# A nanobody against 50S ribosomal protein L28

A protein surface that mixes charged and nonpolar groups poses a problem of compensation, because every polar group that a binder takes out of water needs a new partner. The site studied here, on 50S ribosomal protein L28 from candidate phyla bacteria, combined an arginine-rich tail with strands bearing leucine and valine. All structures and changes in binding were computed, and none was checked by experiment.

Target sequence: MASKKRRAWKAFRVDSKGRLRFMFHPHQGTTVVPFGVWLKTKARWVRNPGKRRGKAFRSGFHCFLNKQRMATFKKVTKKEYLVLPVWVRGLRPKPRTIVNAYLAQELYVPRRRRDD

Starting nanobody: EVQLVESGGGLVQPGGSLRLSCAASGRTSSIFWMAWFRQAPGQEREFVAGIFWEFGSTLYADSVRGRFTNSRDNSKNTLYLQMNSLRAEDTAVYYCAAIDGTDGIRLFNYRKYNYWGQGTLVTVSS

A model of the two together, with the target as the first chain:
């Protein structure tokens, strides 16, 4: 049974040409964020940054389920980013997060705000 | 349809300040991203500052970072550009522009914007 899509919010970097880029592993190496298509995560085991002995967890697309969480995220990341509304599937809470982030198995970045 | 109307341009001395306004009307709930561009004589329109309409996340051109501040008044559907420490090279017609989607988006490319205002002239002269 396919998971239902859900609205979420996701942070992106902006490159020198004004294109949106992914911020987090394993997707950080992607040059340009594909719009208007469903993406599946490149599942791998990762650790929280700065944790030598922290337990690994399955990766996914980092996102937040409500807008208020973005203020806390900004405090802890100390990076400049742009937030967009997105659709996601297959949500799991990110382990040991202080910002209540989620990891999604699938991501859709709309071409327009009302794009499904 | 979205309509954009700029105001607040004028003549100011170097080091001075101005605040530009861009009033949005029509289908404003469809706005994804709004930006200020400027055009000096003989130049193409260049990106100045932009804002993700719903959350207020901002992005600035390097030439204005630290001097200009983009902000939004949700109750008035109005985008503001506070311009401080103005310099002669800031002289230009300033345009408000908007995108209602992300298809082919290049935030710094004026040709990718759907809606434009008429422009407001800022002159910085000693």
């Amino acid at each position: 049974m396919a998971s239902k899509k859900r609205r979420a919010w996701k942070a992106f970097r902006v490159d020198s040409k004004g294109r949106l880029r992914f911020m987090f592993h394993p997707h950080q190496g992607t040059t340009v964020v594909p719009f208007g298509v469903w993406l599946k995560t490149k599942a791998r085991w990762v650790r929280n940054p700065g944790k030598r002995r922290g337990k690994a967890f399955r990766s996914g697309f980092h996102c937040f389920l409500n807008k208020q969480r973005m203020a806390t995220f900004k405090k802890v990341t100390k990076k400049e980013y742009l937030v967009l509304p997105v659709w996601v599937r297959g949500l799991r809470p990110k382990p040991r997060t202080i910002v209540n982030a989620y990891l999604a198995q699938e991501l859709y970045v709309p071409r327009r705000r009302r794009d499904d | 349809e979205v309509q954009l109307v700029e105001s607040g341009g004028g003549l100011v001395q170097p080091g001075g300040s101005l605040r530009l306004s861009c009033a949005a009307s029509g289908r404003t709930s469809s706005i994804f991203w709004m930006a200020w561009f400027r055009q000096a004589p003989g130049q193409e329109r260049e990106f100045v500052a932009g804002i993700f309409w719903e959350f207020g996340s901002t992005l600035y051109a390097d030439s204005v970072r630290g001097r200009f501040t983009n902000s939004r008044d949700n109750s008035k559907n109005t985008l503001y550009l506070q311009m401080n420490s103005l310099r002669a090279e800031d002289t230009a017609v300033y345009y408000c522009a908007a995108i209602d989607g992300t298809d082919g988006i290049r935030l710094f490319n004026y040709r990718k914007y759907n809606y434009w205002g008429q422009g407001t002239l800022v002159t910085v002269s000693s």

Residues are numbered sequentially along each chain, with no antibody numbering scheme. In the starting model, the nanobody's CDR1 and CDR2 loops lay against the target's Leu82–Leu84 strand and Arg113, while CDR3 reached the target's Val14–Arg19 segment, Phe35 and Arg111. Each mutant was made from, and compared with, the best design so far, called the reference. All substitutions were in the binder.

1. With S30R and F52D adopted, the binder was predicted to hold the target about as before, and the reference was kept. In CDR2, Phe52 had packed on the target's Leu82 and Leu84, whereas Asp52 only grazed that strand. In CDR1, Ser30 had no steady partner, but Arg30 hydrogen-bonded to the backbone of target Arg114. The polar gain may have offset the lost packing.

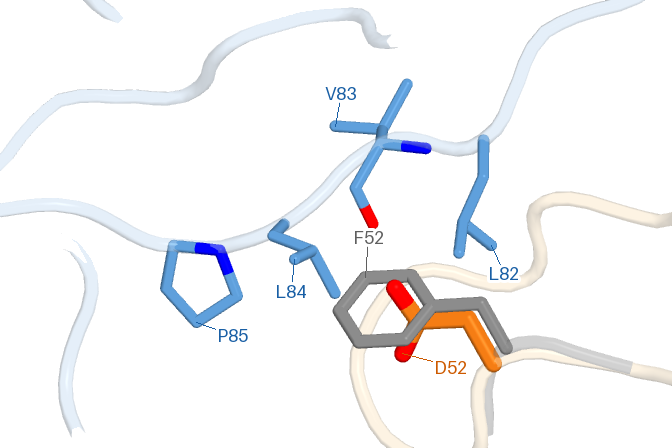
F52D is shown beside target Leu82, Val83, Leu84 and Pro85, with the old side chain gray, the new one orange and target residues blue. Each close-up shows one of several predicted models, with close polar atoms joined by dashes; the discussion ignores those that don't recur across predictions.

2. The mutant carrying F52R, F55W, I105L and F108M performed far worse than the reference in the prediction. No reliable binding geometry emerged. All four original side chains had packed on the target: Phe52 on Leu82 and Leu84, Phe55 on Trp9, Lys67 and Val83, Ile105 on Phe35, and Phe108 on Val14 and the adjoining turn. No single substitution could be blamed.

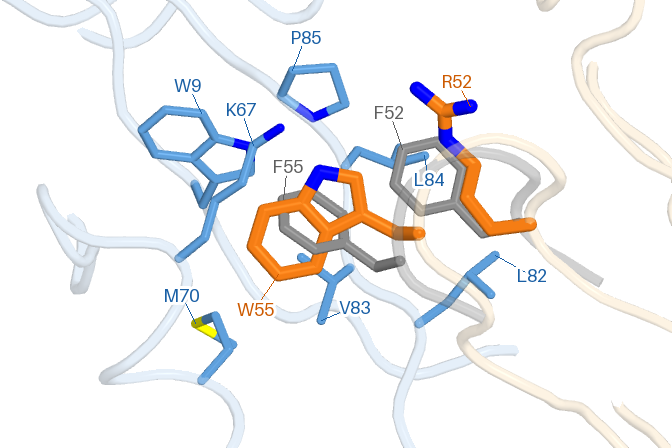
F55W and F52R are shown with target Trp9, Lys67 and Leu82 through Pro85.

3. Together, S29H, S30N, R106S and F108E made predicted binding much weaker, and the complex again could not be placed with confidence. Ser29 had bonded through its backbone to target Arg113, and Ser30 had been free. Arg106 had packed on target Arg19 despite their like charges. Any relief of that repulsion may have been outweighed by putting a carboxylate where the Phe108 ring had covered target Val14.

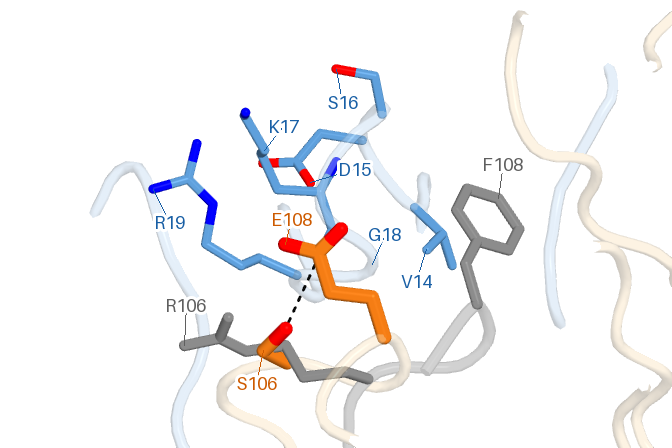
F108E and R106S are shown with target Val14 through Arg19.

4. Once D100T and G101S were introduced in CDR3, the binder was expected to bind far more tightly, and this mutant became the reference. Position 100 barely reached the target's tail before or after. Gly101 had also only brushed it, but Ser101 hydrogen-bonded to the backbone of target Arg112 and packed on target Arg114.

The neighbouring contacts shifted register. Binder Thr102 moved its backbone pairing from target Arg111 to Arg112, and binder Glu54 moved its salt bridge from target Arg113 to Arg112. A small hydroxyl group plausibly helped to anchor the tail, although the two substitutions were not separated.

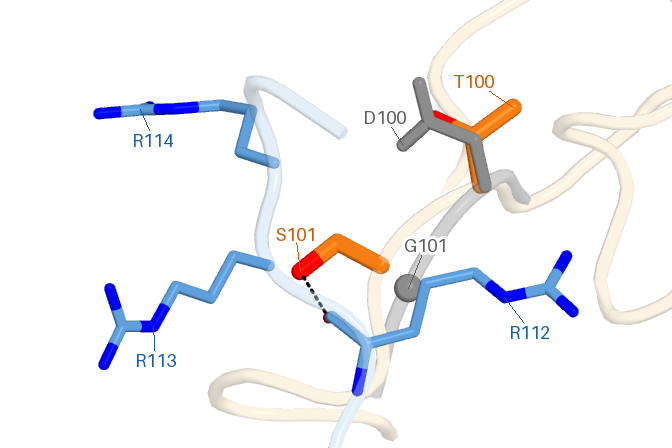
G101S and D100T are shown with target Arg112, Arg113 and Arg114, the old binder laid onto the new pose.

5. The S57D and T100D mutant fared far worse than the reference in the calculation. In CDR2, Asp57 preserved the serine's packing and hydrogen bond at target Val83 and added a salt bridge to target Lys67. Asp100 made little contact, yet binder Ser101 lost its bond to target Arg112 and binder Thr102 returned to target Arg111. This reversal suggested that position 100 influenced how the tail lay.

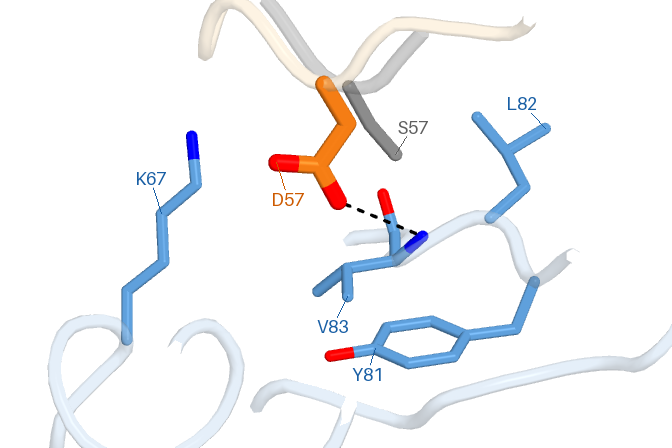
S57D is shown with target Lys67, Tyr81, Leu82 and Val83.

6. W33F with S57D weakened modelled binding greatly. In CDR1, Trp33 had rested on target Leu82, but the smaller Phe33 found no steady contact. Asp57 lay against target Leu82 and lacked the serine's bond to Val83, and the whole pose shifted. The large indole may have been needed to seat the binder on this strand.

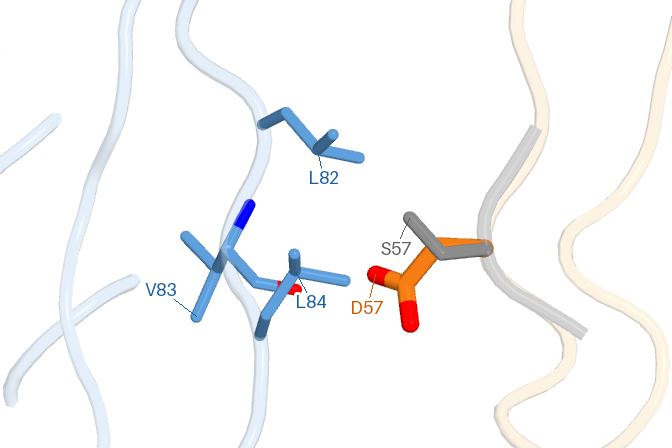
S57D is shown with target Leu82, Val83 and Leu84, the old binder laid onto the new pose.

7. With T102K and F108K in place, the binder was predicted to bind far more loosely. Lys102 bonded to the backbone of target Phe35 and gave up the threonine's bonds to Arg112. Lys108 left target Val14 and Ser16 and formed a salt bridge with Glu80. The pose moved, and the new ion pair apparently did not repay the lost contacts.

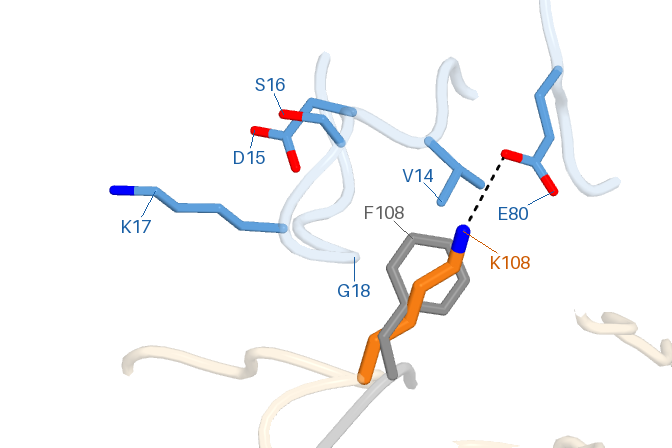
F108K is shown with target Val14 through Gly18 and Glu80.

8. The S57D and T102P mutant performed on par with the reference in the prediction and was not carried forward. Proline, which has neither an amide hydrogen nor a hydroxyl, lost the threonine's bonds to target Arg112 but packed on Phe35 and Arg111. Asp57 kept its hold on target Val83 and paired with Lys74, perhaps in compensation. Aspartate at 57 was thus tolerable in at least one setting.

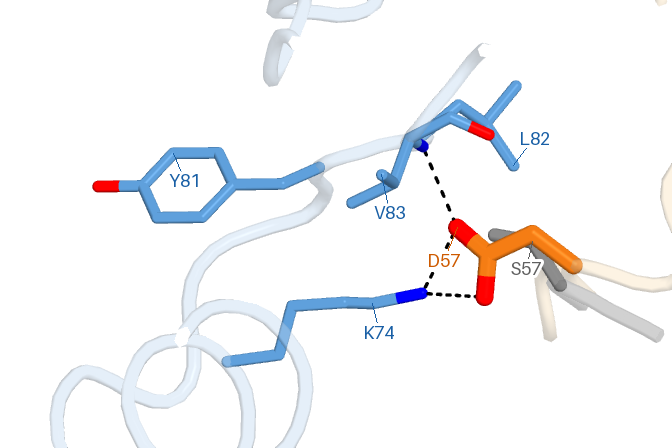
S57D is shown with target Lys74, Tyr81, Leu82 and Val83.

9. The combination of F32W, F52Y, T58M and F108H made computed binding much weaker. Trp32 added target Phe35 to the phenylalanine's contacts, Tyr52 stayed on target Leu84 and Pro85, and position 58 remained peripheral. His108, more polar than phenylalanine, touched target Lys17 and Gly18 but no longer covered Val14. Binder Ser101 also lost its bond to target Arg112, and either loss could have contributed.

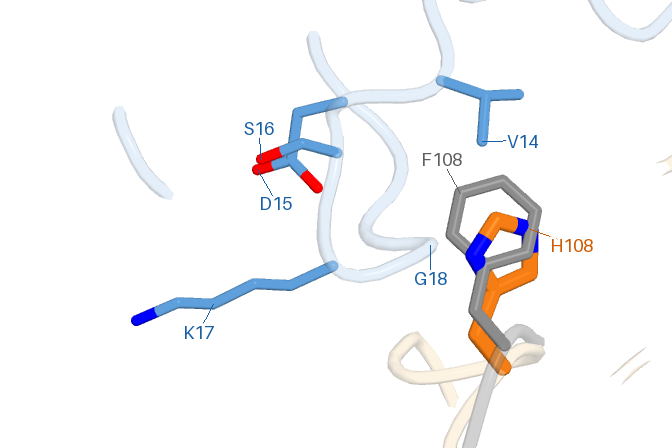
F108H is shown with target Val14 through Gly18.

10. Once S30E, F52E, D103E and L107M were made, the binder was expected to bind more loosely. Glu30 lost the backbone bond that Ser30 had made to target Arg112, and Glu52 exchanged packing on target Leu84 and Pro85 for a salt bridge to Arg113. Glu103 still paired with target Arg111. Met107 retained its backbone bond to target Gly18 but moved from Leu20 to Leu82. Extra negative charge did not suffice, even against this basic tail.

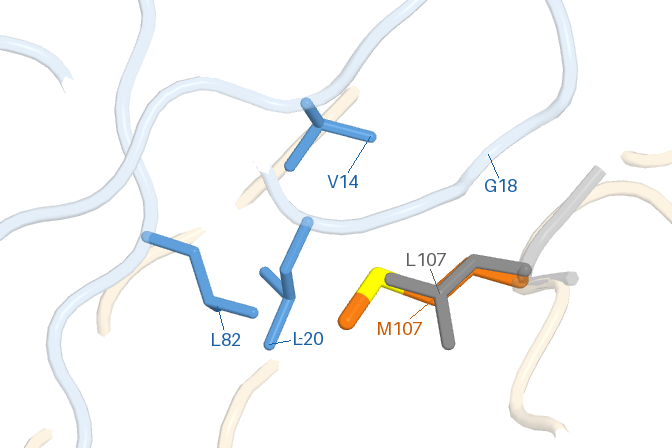
L107M is shown with target Val14, Gly18, Leu20 and Leu82.

11. The F52W and D103E mutant did worse than the reference in the model. Local contacts did not explain this, since Trp52 still packed on target Leu84 and Pro85, and Glu103 still paired with target Arg111. Elsewhere, binder Glu54 and Ser101 lost their links to target Arg112, so the larger side chains may have disturbed the tail indirectly.

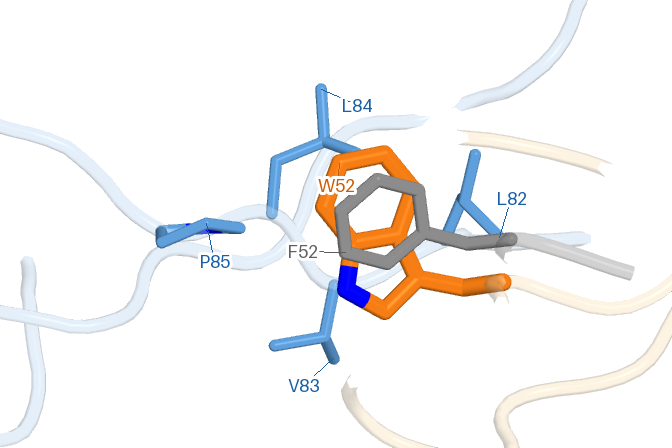
F52W is shown with target Leu82 through Pro85.

12. S101D and L107Y reduced predicted binding sharply. Asp101 formed a salt bridge with target Arg112, but the serine's backbone bond and its packing on target Arg114 disappeared, as did the bridge from binder Glu54. Tyr107 kept the backbone bond to target Gly18 but, like methionine, left Leu20 for Leu82. One ion pair had seemingly just replaced another while close contacts were lost.

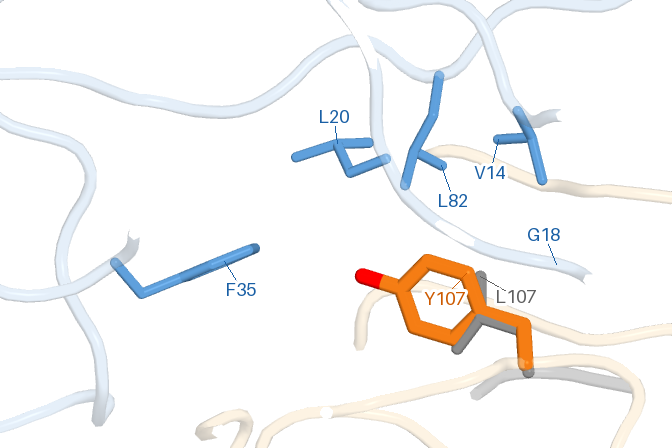
L107Y is shown with target Val14, Gly18, Leu20, Phe35 and Leu82.

13. With F55L and T102M adopted, the binder was predicted to hold the target more loosely. Leu55 kept the contact with target Trp9 and added Lys67 and Val83. Met102 stayed on target Phe35 but, lacking a hydroxyl, made only a backbone pairing, now with Arg111 in place of Arg112. Binder Ser101 lost its tail contacts too, which suggested that the altered register outweighed the extra packing.

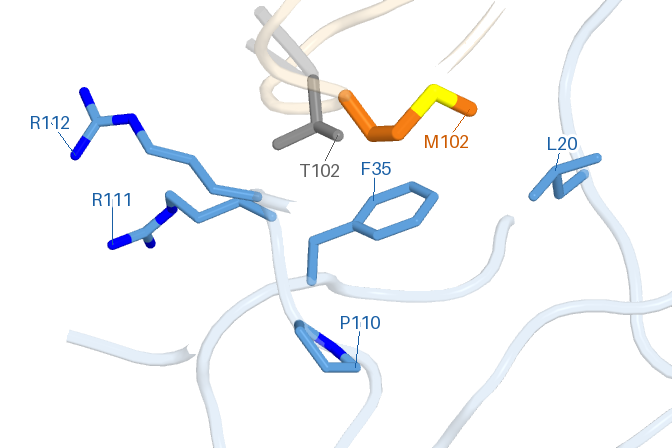
T102M is shown with target Leu20, Phe35, Pro110, Arg111 and Arg112.

14. The I105L and N114D mutant outperformed the reference in the prediction and replaced it. In CDR3, Ile105 had touched only target Phe35, whereas Leu105, branching farther from the backbone, reached Leu20 as well. Binder Asn114 had been unpaired, and Asp114 formed a salt bridge with target Arg114. Both substitutions added contacts without displacing others, and either could have supplied the gain.

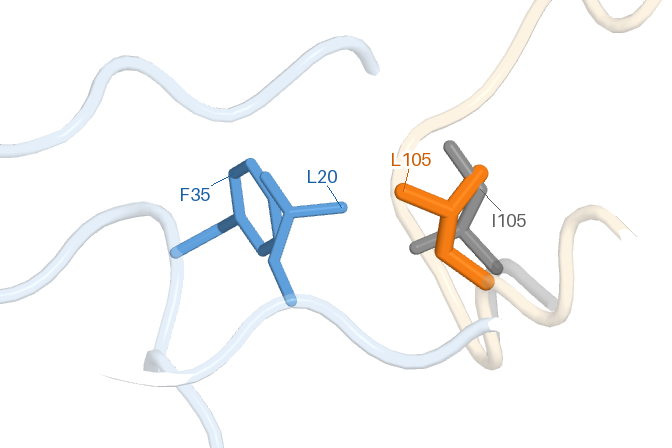
I105L is shown with target Leu20 and Phe35.

15. R27H with D103T made computed binding weaker. In CDR1, Arg27 had only grazed target Asp115, and His27 had no steady partner. Neutral Thr103 could not maintain the aspartate's salt bridge to target Arg111. That was the likelier cause, although contacts in CDR1 and CDR2 also rearranged.

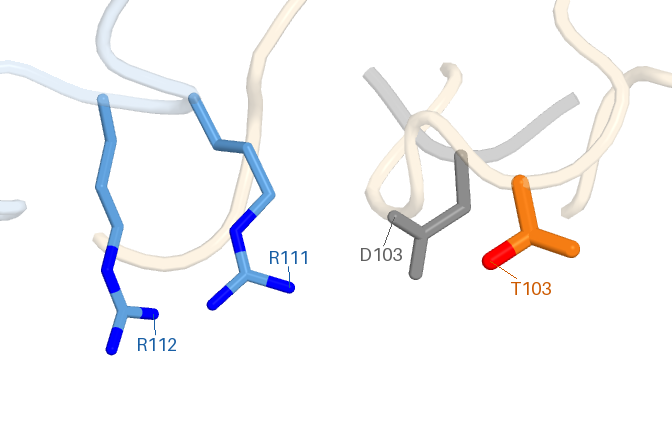
D103T is shown with target Arg111 and Arg112.

16. Once S57N and S101T were introduced, the binder was expected to bind less tightly. Asn57 lay against target Leu82 and lost the serine's bond to the Val83 backbone. Thr101 still bonded to target Arg112 but no longer packed on target Arg114. These modest enlargements each cost a contact, suggesting a close fit around the serines.

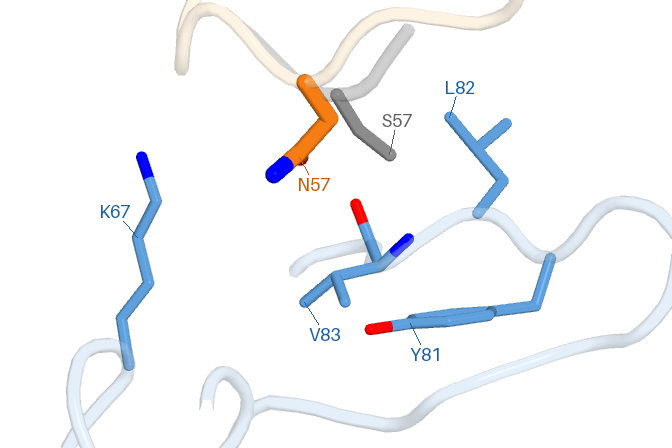
S57N is shown with target Lys67, Tyr81, Leu82 and Val83.

17. The mutant bearing F32Y, M34L, T102S and Y110P performed better than the reference in the prediction and was retained. Tyr32 packed on target Arg112 as phenylalanine had. Ser102 preserved the threonine's hydrogen bonds to that arginine and also packed against it. Positions 34 and 110 had no steady target contact before or after. Binder Phe52 and Leu59 gained contact with target Leu82, while Phe55 moved from target Trp9 to Leu84. These small adjustments did not reveal which substitution mattered.

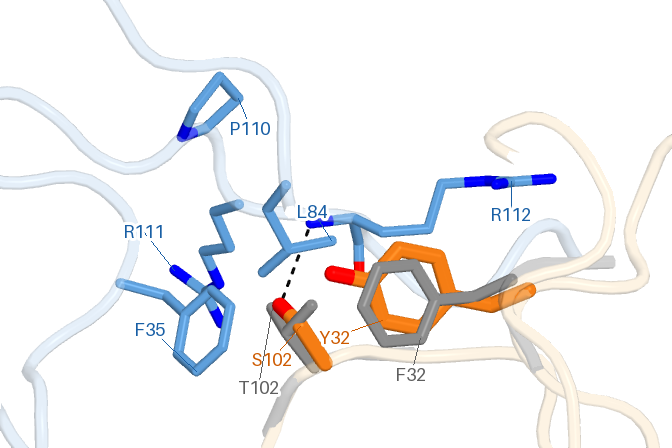
T102S and F32Y are shown with target Phe35, Leu84, Pro110, Arg111 and Arg112.

This last mutant was the best design overall, combining F32Y, M34L, D100T, G101S, T102S, I105L, Y110P and N114D. Its interface was modelled with confidence, and its predicted binding was far stronger than that of the starting nanobody.

Final nanobody: EVQLVESGGGLVQPGGSLRLSCAASGRTSSIYWLAWFRQAPGQEREFVAGIFWEFGSTLYADSVRGRFTNSRDNSKNTLYLQMNSLRAEDTAVYYCAAITSSDGLRLFNPRKYDYWGQGTLVTVSS

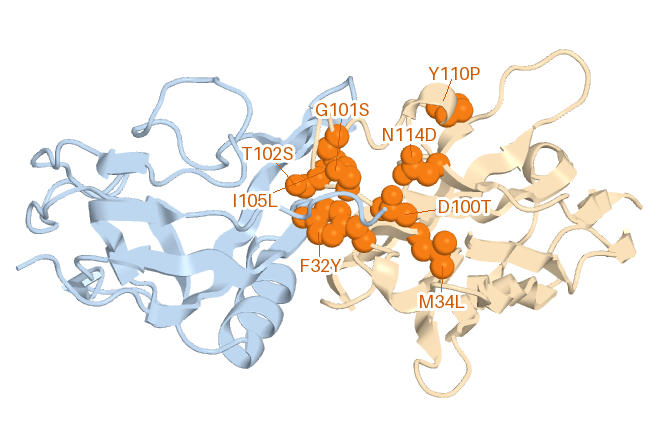
The final complex is shown with the target pale blue, the binder pale orange and the side chains that differ from the start as orange spheres.

At the target's basic tail, the predictions favored small hydroxyl residues, with binder Ser101 and Ser102 bonding to the backbone of target Arg112 and threonine preceding them at 100. The binder's backbone at 29–31 and an aromatic ring at 32 held the same arginine. Carboxylates were best placed on the flanks, where binder Asp103 and Asp114 met target Arg111 and Arg114.

Along the target's strands, the predictions favored nonpolar packing secured by backbone hydrogen bonds. Binder Trp33, Phe52, Phe55 and Leu59 covered target Leu82, Leu84 and Pro85, while Ser57 bonded to target Val83. Binder Leu105 met target Leu20, Leu107 paired with target Gly18, and Phe108 covered target Val14.

The changes to avoid, as inferred from mutants that always carried several substitutions, were replacing Phe108, shrinking Trp33, removing the charge at 103, and placing aspartate at 100 or 101 or long side chains at 102. In these models, a new salt bridge seldom helped when existing packing or backbone bonds were lost along with it.